# Side-chain changes in a minibinder against restriction endonuclease subunit S

The target is restriction endonuclease subunit S from Bacillota, possibly a single domain of it.

Target sequence: MGVTNKIGSGKTPKGGNEVYLSKGIPLLRSQNIYSDKVNLEDIVFISEEINNIMKNSTVKKNDILLNITGASIGRSAVYSYSEEANVNQHVCIIRPKNNISSNFIQLNLTSRNGQNQIDMNQAGGGREGLNFQQISKFKFKYPEIKEQTKIGNFFKQLDESITLQEQQLEKLKEMKKGYLQQMFI

Starting binder sequence: SEKEKREKELEAYSKEFQARMNALDKALRDAQAAGDEKGIEKAQEQQMDLAEEGHKFFRRNYKASQ

Computed backbone of the complex, before any changes:
Amino acid sequence: MGVTNKIGSGKTPKGGNEVYLSKGIPLLRSQNIYSDKVNLEDIVFISEEINNIMKNSTVKKNDILLNITGASIGRSAVYSYSEEANVNQHVCIIRPKNNISSNFIQLNLTSRNGQNQIDMNQAGGGREGLNFQQISKFKFKYPEIKEQTKIGNFFKQLDESITLQEQQLEKLKEMKKGYLQQMFI
Amino acid sequence: SEKEKREKELEAYSKEFQARMNALDKALRDAQAAGDEKGIEKAQEQQMDLAEEGHKFFRRNYKASQ
Repeated sequence: MGVTNKIGSGKTPKGGNEVYLSKGIPLLRSQNIYSDKVNLEDIVFISEEINNIMKNSTVKKNDILLNITGASIGRSAVYSYSEEANVNQHVCIIRPKNNISSNFIQLNLTSRNGQNQIDMNQAGGGREGLNFQQISKFKFKYPEIKEQTKIGNFFKQLDESITLQEQQLEKLKEMKKGYLQQMFI
Repeated sequence: SEKEKREKELEAYSKEFQARMNALDKALRDAQAAGDEKGIEKAQEQQMDLAEEGHKFFRRNYKASQ
């Protein structure tokens, strides 16, 4: 409650696919948020005119994006890009105050404690999604900003090491596949 | 003060952890490039041990800040 400047979402522009462009202002949808990251592969764009109509849901660097409807409820990522973007109604923007780290909130959202809080809102006869009041009532414990940053860096370092290991695993899988193809003509 | 001591300890350990983990990431990359299977296993084991050490430190410090 007292740790954010903004909690809100956008809308699907009228016209749907007809208004989407091949370049412009990114419009982020639930499918763009998975694995704790913003995925840009399947991204659509809107014009500056439509973005101005949707100015209340403009995404800024370091905003947390949280999926609030459908099967992907509870997936979140930090928007790390400098380019302005927007969201539809299925993605919630959480914008922390200056003394709160976005990475720290996102880590708490993905933790067992955070996911339990999300699940409890669904189990209580939940609607089709999370609403902004439910999100504003999430309870996390916030140390000083310096400690939030150091905890974030610890997990970031683990993520980097995990990525290195995953790359090696993928190489071995491809090697095995190649050996099988060669061995058994 | 207690807060100042905790902040100094946090800063010092965070720096040490980062340096040690970076060195192990390098050791792993070097062993992978050399095809050194024993070196790979050693680096991976040491990374896991260091990550557990780091987790215990950051969690203890986090609990003390409450």

However plausible they seem, the structures and binding effects described here are computed predictions, and none has been measured.

(1) Q44M ranks better than the starting design and becomes the reference. In the binder's second helix, Gln44 hydrogen-bonds to target Gln165 and rests against it. Methionine keeps a hydrogen bond through its backbone while extending the packing to target Gln168. The gain may come from this long, flexible side chain covering both glutamines.

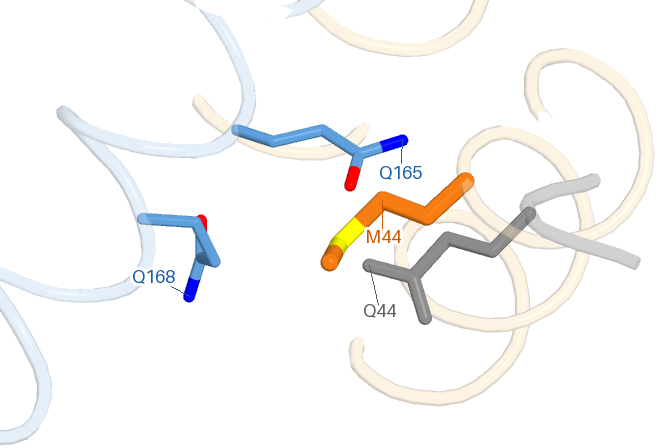
Q44M beside target Gln165 and Gln168, with the old side chain in gray, the new one in orange and target residues in blue. In every panel, a dashed line is a polar contact in that particular model; some don't hold up in repeat predictions, and the text doesn't count them.

(2) M21A/H55F/F58Y is predicted to be helpful, and all three changes are kept. Binder Ala21 sits against target Gln157, which methionine only grazes. Phe55 replaces histidine against target Phe154, and Tyr58 retains that same partner while adding target Lys150. Improved aromatic packing may outweigh the hydrogen bonds lost along the binder's first helix, although no change can be credited individually.

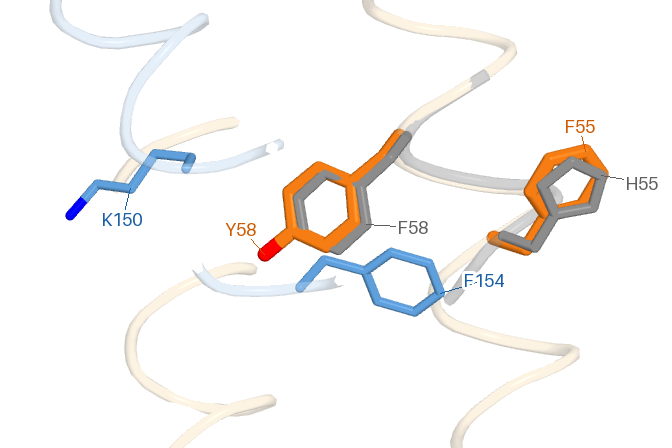
F58Y and H55F with target Lys150 and Phe154.

(3) F55N ranks far worse and is discarded. The reference's Phe55 lies against target Phe154, whereas the asparagine variant cannot be placed reliably on the target. A small polar amide is presumably a poor substitute for a ring on this hydrophobic surface.

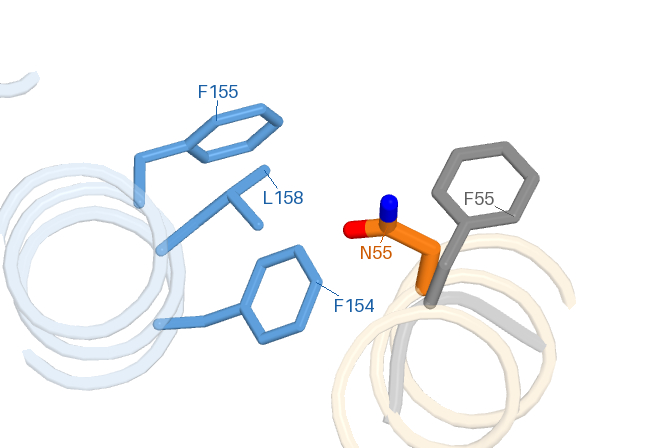
F55N laid onto the earlier design's pose, with target Phe154, Phe155 and Leu158.

(4) Q18N/N61M/Y62F is predicted to be harmless but brings no gain, so the reference stands. Binder Asn18 gives up a hydrogen bond to target Gln157, and Met61, like asparagine, only brushes target Glu147. Lacking the tyrosine hydroxyl, Phe62 loses the bond to the backbone of target Lys141 but stays against target Pro143 and Ile151. New contacts elsewhere may offset these losses.

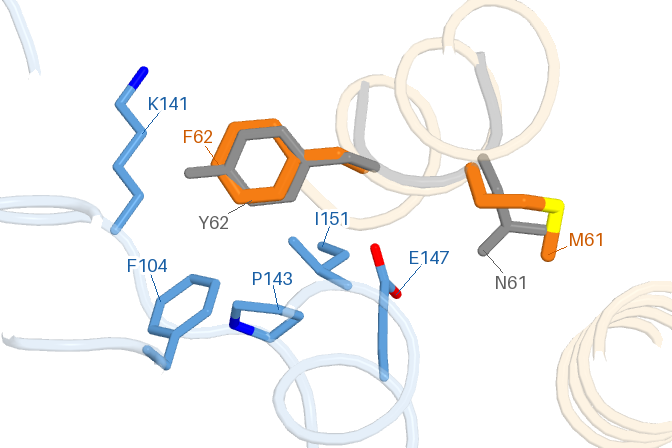
Y62F and N61M with target Phe104, Lys141, Pro143, Glu147 and Ile151.

(5) With E11D/N61I/Y62F, predicted binding is stronger, and this variant becomes the reference. Shortening the acid at binder position 11 moves its salt bridge from target Lys150 to Lys146. The branched Ile61 packs against target Glu147, and Phe62 trades its side-chain hydrogen bond for added packing with target Phe104 and Lys141. Y62F also appears in the neutral fourth variant, so the benefit seems to depend on the accompanying changes.

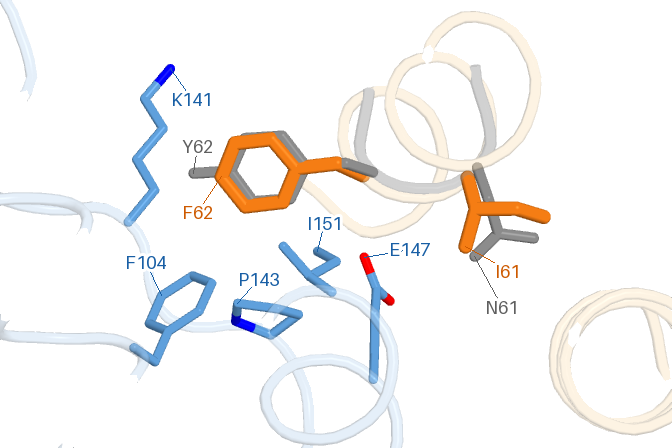
Y62F and N61I with target Phe104, Lys141, Pro143, Glu147 and Ile151.

(6) K3H/L10W/A21T is inferior by the score and is not kept. At the start of the binder's first helix, the largely uncharged His3 loses lysine's salt bridge to target Glu144. The bulkier Trp10 and Thr21 find no new partners, and binder Asp11 shifts from target Lys146 to Lys150. Disturbed charge pairing is a plausible cause, but added bulk may also contribute.

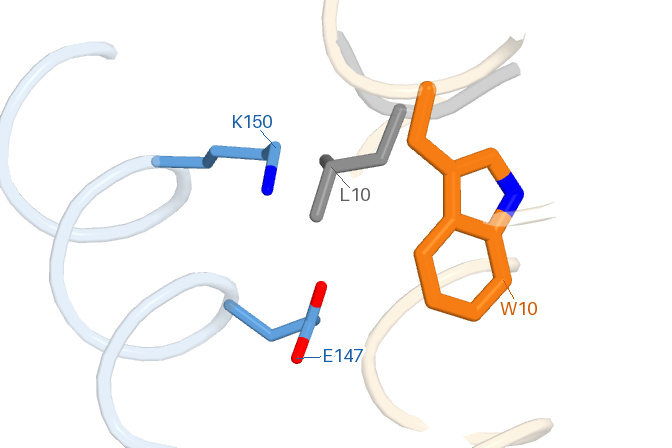
L10W with target Glu147 and Lys150.

(7) D11Q is predicted to destabilize the complex greatly, so aspartate stays. The neutral amide forfeits the salt bridge to target Lys146 and scarcely reaches Lys150, while binder Phe62 loses its packing with target Phe104 and Lys141. This single change suggests that a negative charge matters opposite the target's Lys146 and Lys150.

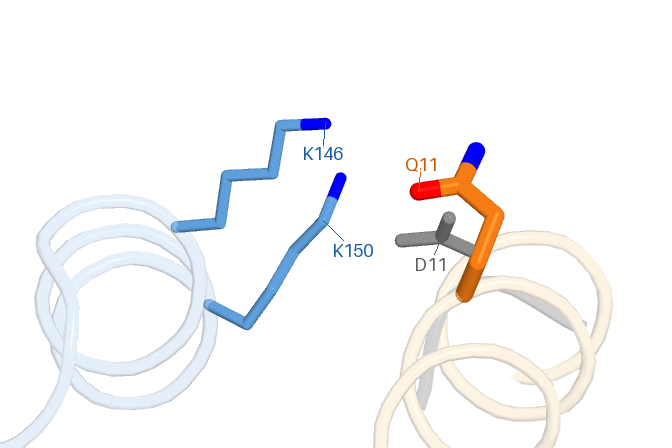
D11Q with target Lys146 and Lys150.

(8) E45K leaves the ranking about the same and is not adopted. Neither glutamate nor lysine at this position in the binder's second helix makes a lasting contact with the target, which probably explains why reversing the charge is tolerated.

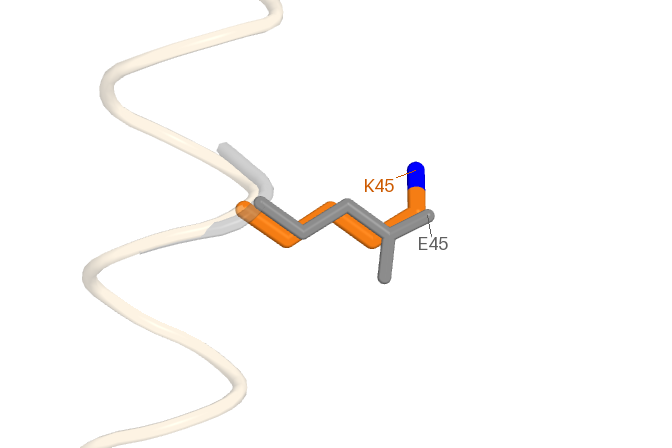
E45K, with no target residue close enough to be drawn.

(9) M48N is superior by the score and is carried forward. Binder Met48 makes only glancing contact with target Gln165, whereas asparagine hydrogen-bonds to it. An amide can both donate and accept such bonds, making it a natural partner for glutamine. This apparently more than repays the loss of binder Met44's backbone bond to the same residue.

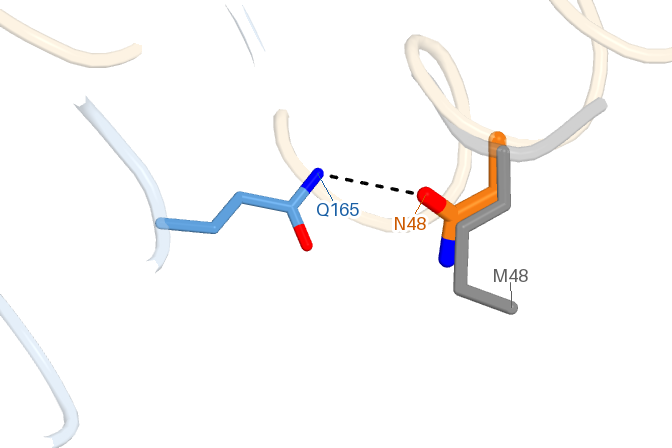
M48N with target Gln165.

(10) I61K is predicted to be harmful, and the reference keeps isoleucine. Lysine might be expected to pair with target Glu147, yet it hardly meets that residue, and binder Ser65 loses its hydrogen bond there. Although binder Arg6 gains a salt bridge to the same glutamate, close packing at position 61 appears more valuable than a complementary charge.

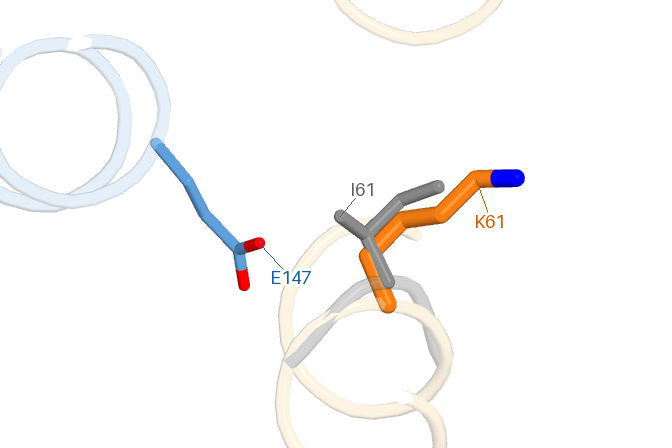
I61K with target Glu147.

(11) D25H is predicted to stabilize the complex and enters the reference. In the binder's first helix, Asp25 hydrogen-bonds to target Gln157 and touches Leu164, but holds its negative charge near target Glu160. Histidine hydrogen-bonds to target Gln157 and Ser161 and packs against all four residues, while binder Arg29 gains a salt bridge to target Glu160. Relief of repulsion and the broader reach of a polar ring probably both help.

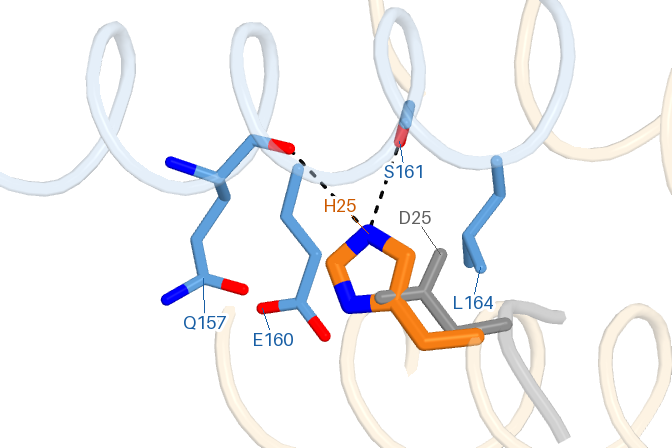
D25H with target Gln157, Glu160, Ser161 and Leu164.

(12) For F17M/Q32F/Q66V, predicted binding is much weaker, and the variant is dropped. Binder Phe17 lies across target Phe154 and Gln157, while methionine merely skims the latter. Phe32 exchanges a hydrogen bond to the backbone of target Leu164 for packing against Leu164 and Gln168, and Val66 adds contact with target Pro143. Losing the ring at position 17 may be costly, but its effect is not isolated.

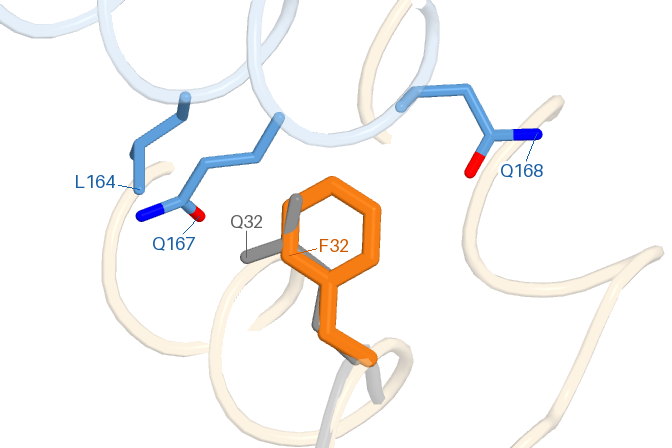
Q32F with target Leu164, Gln167 and Gln168.

(13) D11E/M44L/Q47I ranks worse, leaving the reference unchanged. Binder Glu11 returns the salt bridge from target Lys146 to Lys150, and Leu44 lacks methionine's contact with target Gln168. The nonpolar Ile47 cannot reproduce glutamine's hydrogen bond to target Gln165 and has little contact with Ser161. Any of these differences could account for the decline.

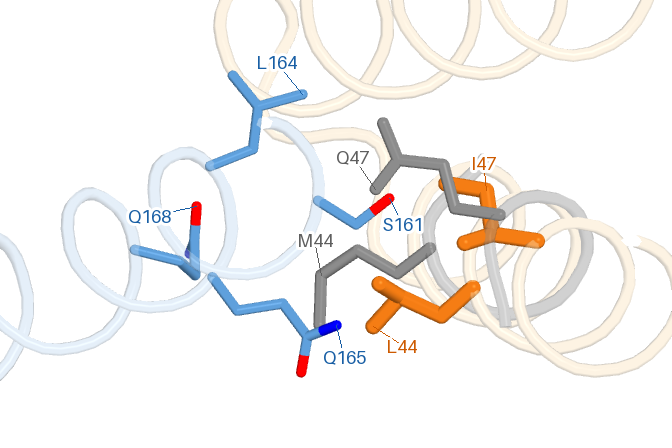
Q47I and M44L with target Ser161, Leu164, Gln165 and Gln168.

(14) Q47D is predicted to be harmless, ranking about level with the reference, which retains glutamine. Binder Gln47 rests on target Ser161 and hydrogen-bonds to Gln165, whereas aspartate hydrogen-bonds to both. The position seems to accept different polar side chains that maintain these partners.

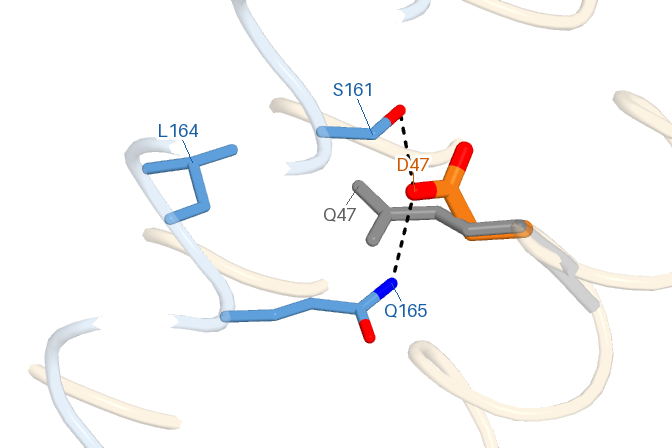
Q47D with target Ser161, Leu164 and Gln165.

(15) D11R/I40L/M44Q is far inferior by the score and is rejected. No dependable model of the complex emerges, so only the old contacts offer clues. Arginine puts a positive charge where binder Asp11 pairs with target Lys146, Leu40 reshapes a contact with target Gln168, and Gln44 undoes the first helpful change. Harm from the charge reversal would agree with D11Q, though its share is unknown.

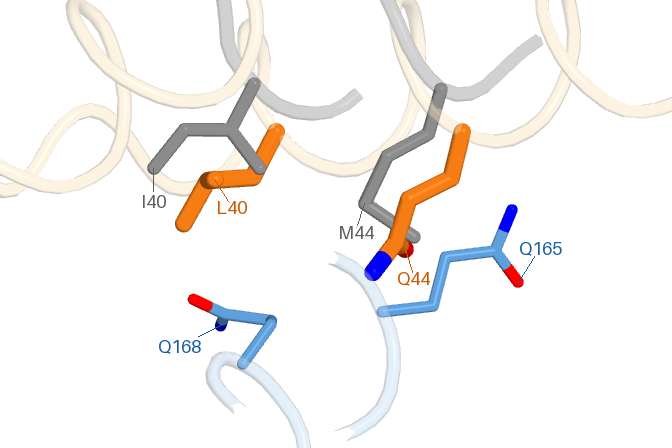
M44Q and I40L with target Gln165 and Gln168.

The best design overall is variant 11, which carries E11D/M21A/D25H/Q44M/M48N/H55F/F58Y/N61I/Y62F. It ranks far better than the start, and its interface is predicted with confidence.

Final binder sequence: SEKEKREKELDAYSKEFQARANALHKALRDAQAAGDEKGIEKAMEQQNDLAEEGFKFYRRIFKASQ

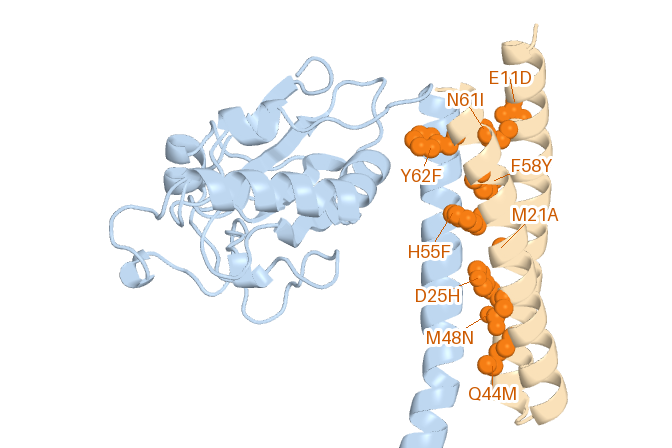
The whole final complex, with the target in pale blue, the binder in pale orange and side chains that differ from the start as orange spheres.

The predictions favor a binder with an aromatic center: Phe17, Phe55 and Tyr58 around target Phe154, and Phe62 against target Pro143 and Ile151. On one side they favor an acid at binder position 11, as in Asp11 opposite target Lys146, together with Ile61 against target Glu147 and, less certainly, Lys3 opposite target Glu144. On the other they favor the polar ring of binder His25 near target Glu160, Met44 across target Gln165 and Gln168, and hydrogen-bonding side chains at binder positions 47 and 48 facing target Gln165.

The clearest changes to avoid in the binder are a small polar residue at 55, loss of the negative charge at 11, lysine at 61 and a return to aspartate at 25. Removing the ring at 17 or making 47 nonpolar also looks unfavorable, although that evidence comes only from combined changes.